The target was the prolyl 4-hydroxylase alpha subunit Fe(2+) 2OG dioxygenase domain-containing protein from Chromatiales.

Target sequence: MAGLDGLNRSLLRRYQQLCDDVDTRKTHYFLGRYENTYISKHRIPEVSQILDRVIARAADQTGVPTDKLQAGFWFNAMGLGHTTTRHRHDDDDELLSAVYYLCVPEDSGNLLLYTEASPLVIEPVAGLLVCFDPTCEHEVTRNNSDHLRLSIGINVGPYPAPTD

Starting binder sequence: RRRRRITVTIFRIGDDDDDDDELTLEIDPDEDDDDDDDDKKNFGMVLRIPGGASIVFRLSGVDEDEIEIVIEPAQELLREYIRRRRR

Predicted structure:
């Protein structure tokens, strides 16, 4: 298995090949861009290395065995001037949220995790994985660079998904 | 309105096999503060750093400025952990 730099290069290459493919779905259109780009896992299988780590953390925190958990993921691509709007993951079945960072230029925005008082500020670097409670409100501040900021959002929930 | 503990865990992917390489910050609202002084709160925080040490804060009846004094060292440790280079 390639090291961290190799994994990130492979994920970036897959993203670049697939982000505008006909099968790729984009959602959460705010402030002039889509915040979420969904690429099917079978087309980017390297992502399982990251998803498995988040699933393991969720299992440790909740006691749910890993074979009863599943992870969804999406890419968040931020260009110059973009933000990610303040939100939380409000589905009743989500157990853990995470962000993995592929590309983080200088002055490209920070993750704010909202607490009771001041937000916790995460100044990320490529290769960082941050896990937090799905109901924690968060946002990403403006990318002031003219380079791509690229991250993967992840939610872990039960497997199989609960039927309504 | 529901209040809940916030747990943040930070890793670097591609490292060794060891959980000692993670940093965890737990922020715990101790209780509902419903009196007329809405700028006072209870604050709890646990920071678990690599190597297993923990720093615990428990504050009662504090304002936002007082909470920020406690959060600032935790922010600095977080920044240092994120920026450290692997050898």
């Amino acid at each position: 298995m390639a090291g961290l730099d190799g994994l990130n290069r492979s994920l970036l290459r897959r993203y670049q090949q697939l982000c505008d493919d006909v099968d790729t779905r984009k959602t959460h259109y705010f402030l002039g861009r889509y915040e979420n780009t969904y690429i099917s896992k079978h087309r980017i299988p390297e992502v399982s290395q990251i998803l498995d780590r988040v699933i393991a953390r969720a299992a440790d925190q909740t006691g749910v065995p890993t074979d009863k958990l599943q992870a969804g993921f999406w890419f968040n691509a931020m260009g110059l001037g973009h933000t990610t709007t303040r939100h939380r993951h409000d589905d009743d079945d989500e157990l853990l949220s995470a962000v993995y960072y592929l590309c983080v230029p200088e002055d490209s925005g920070n993750l704010l995790l909202y607490t009771e008082a001041s937000p916790l500020v995460i100044e990320p670097v490529a290769g960082l994985l941050v896990c937090f409670d799905p109901t924690c409100e968060h946002e990403v501040t403006r990318n002031n660079s003219d380079h791509l900021r690229l991250s993967i959002g992840i939610n872990v929930g039960p497997y199989p998904a609960p039927t309504d | 309105r529901r209040r809940r503990r916030i747990t943040v865990t930070i890793f670097r992917i591609g490292d060794d096999d060891d959980d000692d390489d993670e940093l965890t910050l737990e922020i715990d609202p101790d209780e509902d503060d419903d009196d007329d002084d809405d700028d006072k709160k209870n604050f709890g925080m646990v920071l678990r750093i690599p190597g297993g040490a923990s720093i615990v804060f428990r504050l009662s009846g504090v304002d936002e400025d007082e909470i920020e004094i406690v959060i600032e060292p935790a922010q600095e440790l977080l920044r240092e952990y994120i920026r450290r280079r692997r050898r």

All structures and binding outcomes here were computed, with no affinity measurements behind them.

The first mutant combined F11D and I27L. The binder's Phe11 had packed on the target's Arg53, Arg57, Leu129 and Cys131, pairing backbones with Leu129, while Ile27 touched target Thr115. The model said the mutations greatly weakened the interface. No reliable pose emerged. Replacing a ring with a carboxylate beside nonpolar residues was the likelier cause, although it was not tested alone.

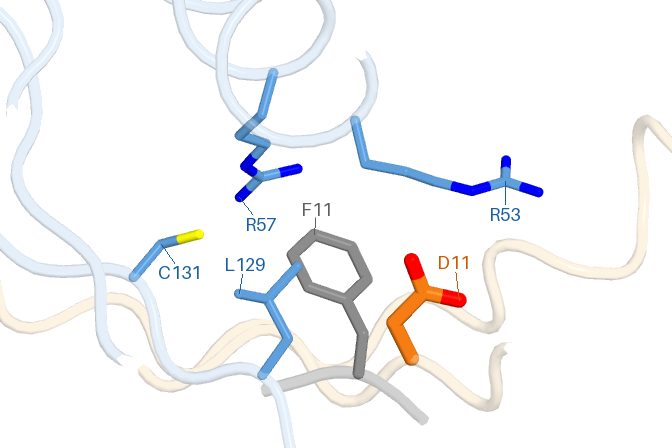
F11D beside Arg53, Arg57, Leu129 and Cys131, with the old side chain gray, the new one orange and target residues blue. Each close-up shows one of several predicted models, with close polar atoms joined by dashes; some don't hold up in repeat predictions, and the text doesn't count them.

R12F, I13L and L78I came next. Binder Arg12 had grazed target Val125 and Gly127, Ile13 had contacted Leu4, Arg53, Tyr100 and Leu129, and Leu78 had rested on Leu120 and Ile122. Affinity probably rose far above that of the starting design, making this the running best. Phe12 covered target Val125, Gly127 and Leu128, Leu13 exchanged Leu129 for Ile50, and Ile78 loosened its contacts. A better nonpolar fit plausibly helped, but no single mutation could be credited.

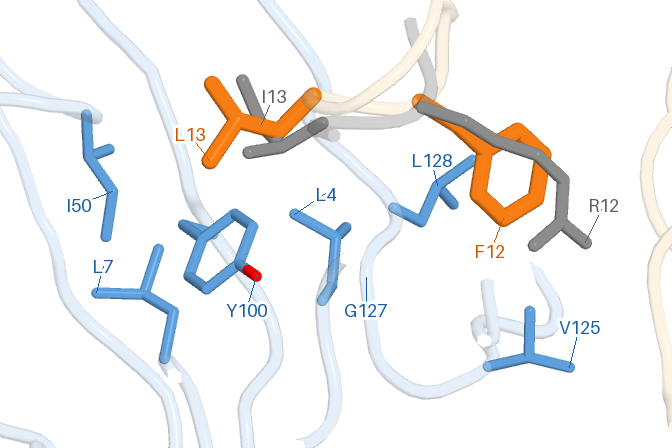
I13L and R12F among target Leu4, Ile50, Tyr100, Val125, Gly127 and Leu128.

R4N, D17Q and D30K were then examined. Binder Asp17 had formed a salt bridge with target Arg53, while Arg4 and Asp30 barely reached the target. Predicted binding was essentially unaffected, and the mutations were dropped. Gln17 still lay against Arg53, whereas Asn4 and Lys30 made no lasting contact. The salt bridge appeared dispensable.

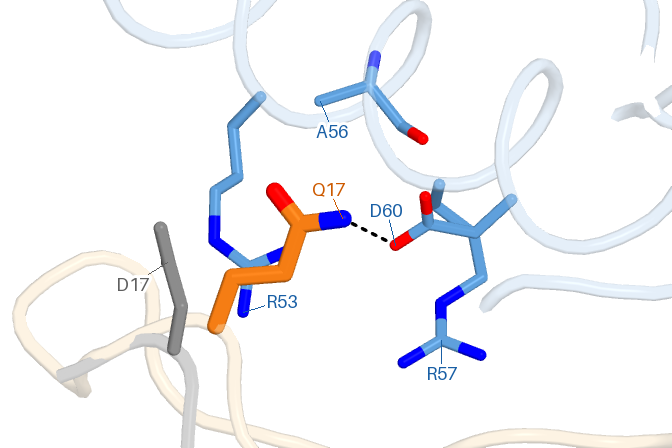
D17Q near target Arg53, Ala56, Arg57 and Asp60.

Another mutant paired D16S with E68R. Binder Asp16 had brushed target Arg53, and Glu68 had hydrogen-bonded to Ser118. According to the model, the pair severely weakened the interface. No convincing pose remained. Both mutations removed negative charge, but the modest original contacts did not explain so large a loss.

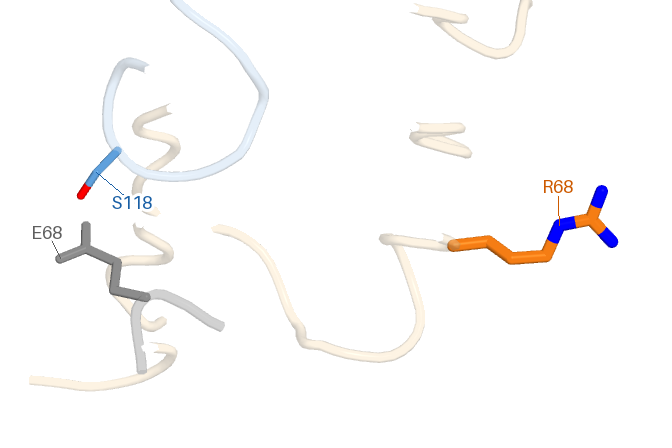
E68R beside target Ser118, laid onto the running best's pose.

P29M and K41W altered binder residues that had only skimmed target Glu116. This mutant's affinity probably exceeded that of the running best, which it replaced. Both Met29 and Trp41 packed on Glu116, as did binder Arg4, and binder Thr7 gained a backbone hydrogen bond to target Asp133. The binder's strands may have settled better against the target's loops, although the two mutations' contributions could not be separated.

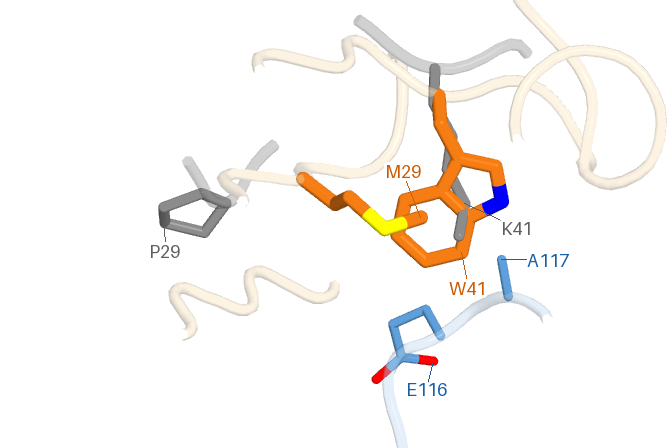
P29M and K41W beside target Glu116 and Ala117.

I10E and E64L were examined together. Binder Ile10 had sat on target Leu128 and Val130, and Glu64 on Ala117. Predicted binding was sharply diminished, with no dependable pose. Burying a charge against leucine and valine costs hydration, making Glu10 the likelier culprit, though Leu64 could have contributed.

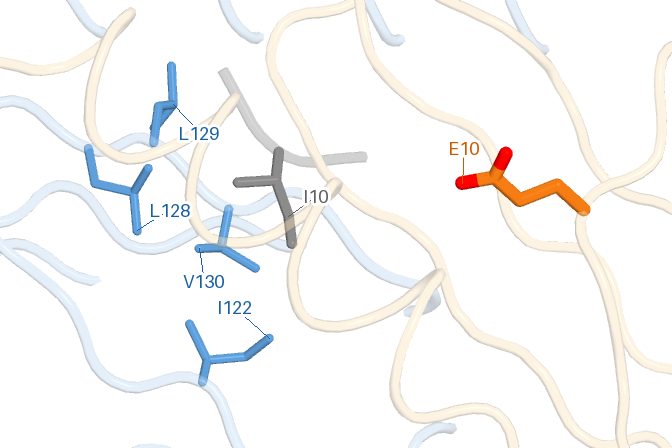
I10E against target Ile122, Leu128, Leu129 and Val130, laid onto the running best's pose.

In the I6D and E68L mutant, the replaced isoleucine had touched target Thr115, and the glutamate had hydrogen-bonded to Ser118. The model left the interface about as strong as before, so neither mutation was kept. Asp6 bonded to the backbone of target Glu116 but approached the like charges of Glu116 and Asp133, effects that perhaps cancelled. Leu68 scarcely touched Ser118, suggesting that the lost hydrogen bond was not essential.

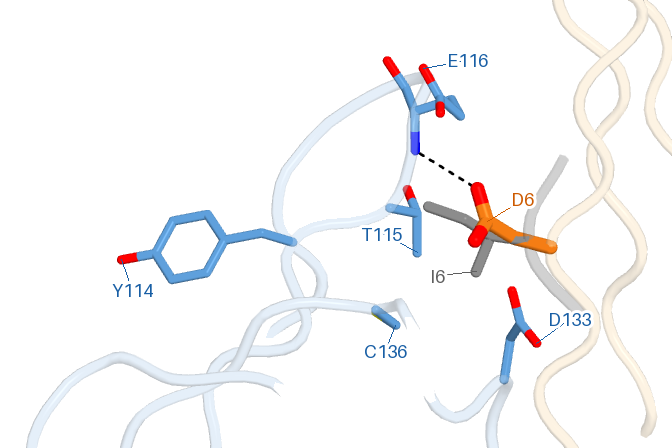
I6D near target Thr115, Glu116, Asp133 and Cys136.

M29R and E64S changed binder residues that had packed on target Glu116 and Ala117, respectively. Affinity probably stayed level with the running best, which was retained. Arg29 hardly touched Glu116 despite its opposite charge, and Ser64 lost steady contact. Binder Trp41 and Phe43 now met target Ala117, possibly compensating.

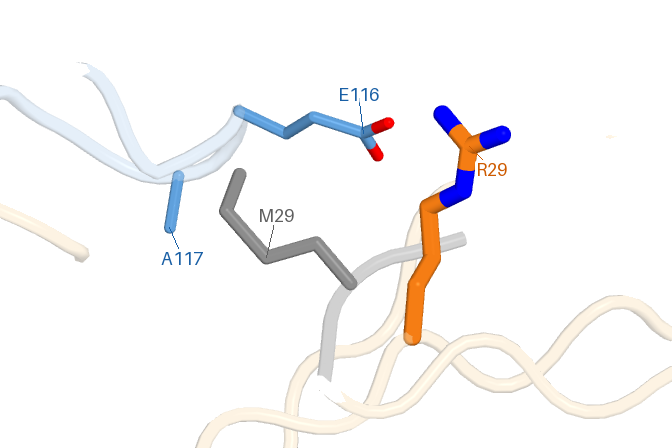
M29R beside target Glu116 and Ala117.

Next came I6S, F12S and D17E. Binder Ile6 had contacted target Thr115, Phe12 had covered Val125, Gly127 and Leu128, and Asp17 had by now only grazed Arg53. Computed binding was little affected, and the mutant was set aside. Ser6 kept its contact, Ser12 made only glancing ones, and Glu17 formed a salt bridge with target Arg53. Either that bridge offset the lost packing, or the ring at position 12 mattered less than its contacts suggested.

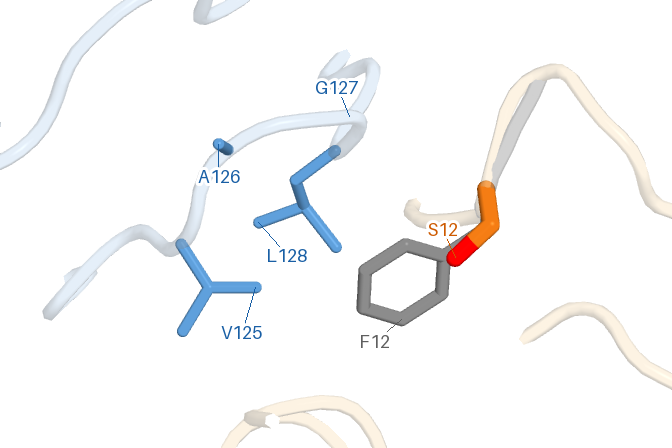
F12S near target Val125, Ala126, Gly127 and Leu128.

I6K, D15W and D17Y followed. Binder Ile6 had rested on target Thr115, and both aspartates had lightly touched Arg53. The model indicated a much weaker interface. It found no trustworthy pose. Since position 6 had accepted other polar residues, suspicion fell on placing two bulky aromatics in an acidic loop beside Arg53, though this remained unproven.

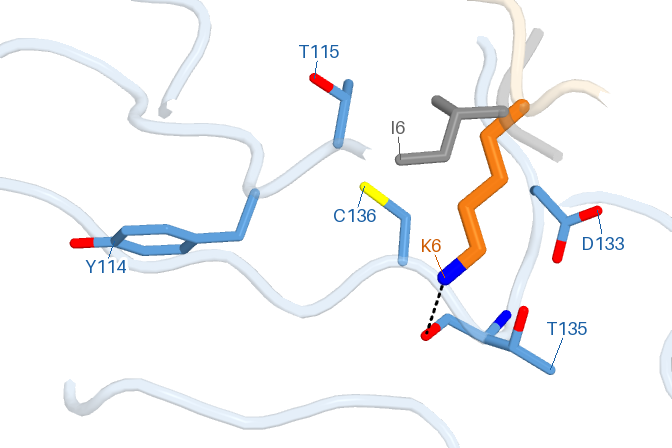
I6K near target Tyr114, Thr115, Asp133 and Cys136.

A further mutant carried R2H, F11V and I82F. Binder Arg2 had formed a salt bridge with target Glu116, Phe11 had packed on Arg53, Leu129 and Cys131, and Ile82 on Val125 and Leu128. Affinity probably sank far below the running best. His2 lost contact, Val11 kept its backbone pairing but no longer packed on Arg53 or Cys131, and Phe82 lost Val125. Binder Ile10, Phe12 and Leu13 also shed contacts. Valine may have been too small for this site, although the other mutations could have shared the blame.

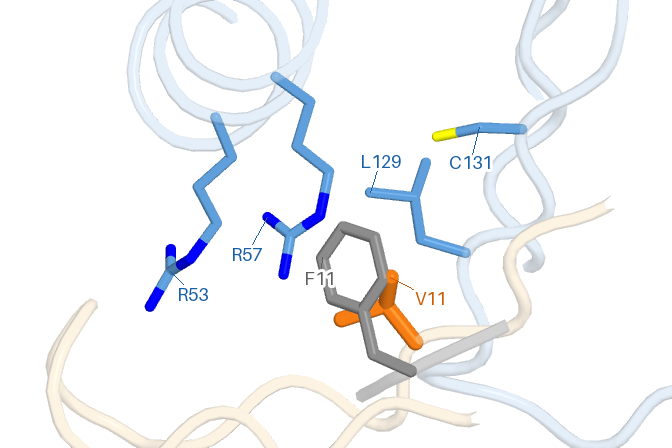
F11V beside target Arg53, Arg57, Leu129 and Cys131.

R4F, E22R and E64A were then examined. Binder Arg4 and Glu22 had formed salt bridges with target Glu116 and Arg57, respectively, and Glu64 had touched Ala117. Predicted binding was enhanced, and all three were carried forward. Phe4 packed on target Thr115 and Glu116, Arg22 bridged to Asp60 despite lying near Arg57, and Ala64 preserved its contact. Broader packing and a new charge partner may together have outweighed the lost bridges.

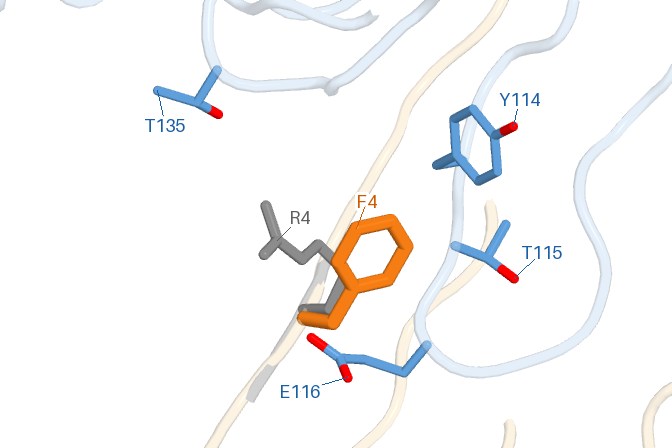
R4F near target Tyr114, Thr115, Glu116 and Thr135.

The next mutant joined I6R, I71L and Q75E. Binder Ile6 had now been touching target Cys136, Ile71 had brushed Leu120, and Gln75 had packed on Leu120 and Val121, bonding to the latter's backbone. In the model, the interface held about the same strength, so the running best stood. Arg6 bridged to target Glu116, Leu71 packed on Ser118 and Leu120, and Glu75 retained glutamine's contacts. Lost packing at binder Phe4, Ile67 and Glu68 may have balanced the gains.

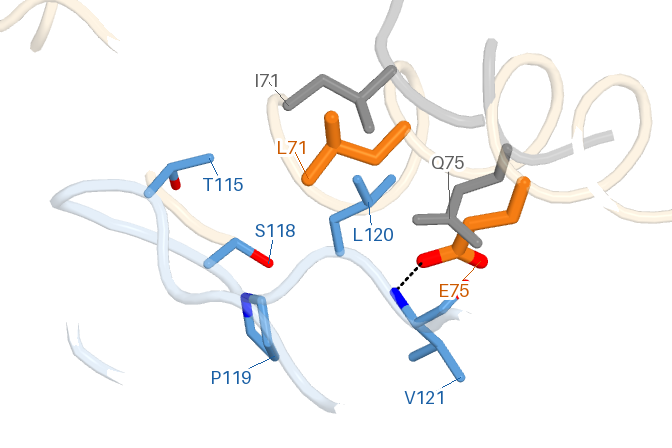
Q75E and I71L along target Ser118, Pro119, Leu120 and Val121.

R79F and R86L replaced a binder arginine that had bridged to target Glu123 and another that had leaned on Val125. Affinity probably remained level with the running best, and neither mutation was adopted. Phe79 packed on target Val121 and Glu123, while Leu86 kept the Val125 contact. Nonpolar packing apparently could substitute for charge along this part of the helix.

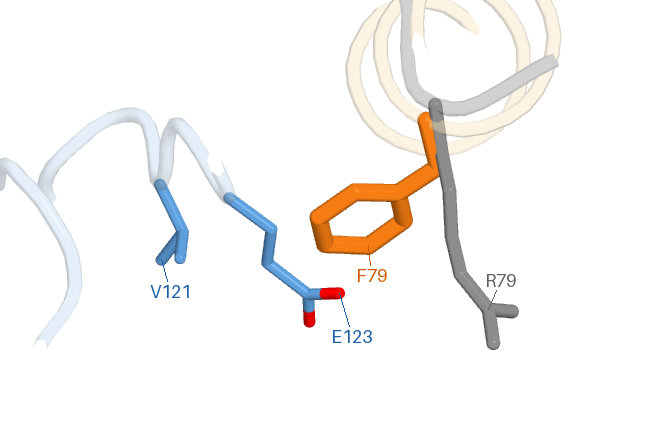
R79F beside target Val121 and Glu123.

T7I, T9I and R86F were also examined. Binder Thr7 had made a backbone hydrogen bond to target Asp133, Thr9 had packed on Arg57 and paired backbones with Cys131, and Arg86 had touched Val125. Predicted binding was greatly diminished, leaving no credible pose. Larger side chains lacking hydroxyls may have suited the polar surroundings of the paired strand poorly, though an effect of Phe86 could not be excluded.

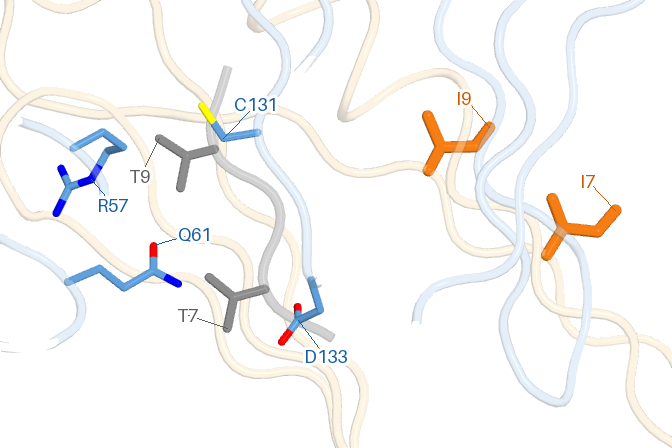
T9I and T7I near target Arg57, Gln61, Cys131 and Asp133, laid onto the running best's pose.

The best design overall carried R4F, R12F, I13L, E22R, P29M, K41W, E64A and L78I, and was predicted to bind far better than the starting binder.

Final binder sequence: RRRFRITVTIFFLGDDDDDDDRLTLEIDMDEDDDDDDDDKWNFGMVLRIPGGASIVFRLSGVDADEIEIVIEPAQELIREYIRRRRR

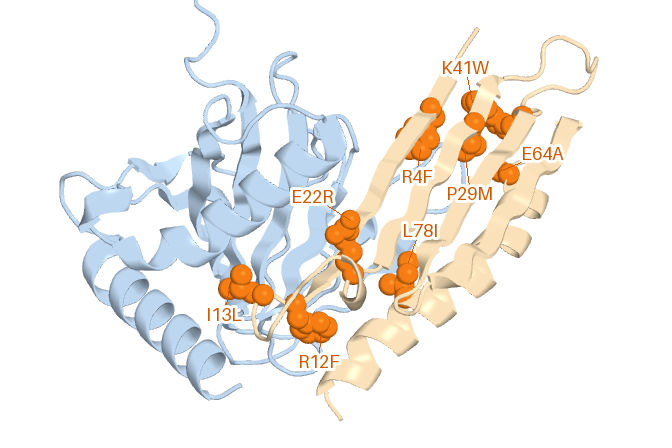
The final complex, with the target pale blue, the binder pale orange and side chains differing from the start as orange spheres.

The predictions favored a binder strand paired with the target's Gly127 to Cys131 segment. Its core was an aliphatic residue at position 10 against target Leu128 and Val130, an aromatic at 11 over Leu129 and Cys131, and leucine at 13 near Leu4, Ile50 and Tyr100, with small polar threonines at 7 and 9. The preferred design also set large nonpolar side chains at binder positions 4, 29 and 41 against target Glu116, and phenylalanine at 12 and isoleucine at 82 against Val125 and Leu128. Binder positions 6, 79 and 86 accepted varied chemistry, and individual salt bridges were often replaceable. The changes to avoid, each seen only alongside other mutations, were acids at binder positions 10 or 11, a small side chain at 11, isoleucines at 7 and 9, aromatics at 15 and 17, and serine at 16 combined with arginine at 68.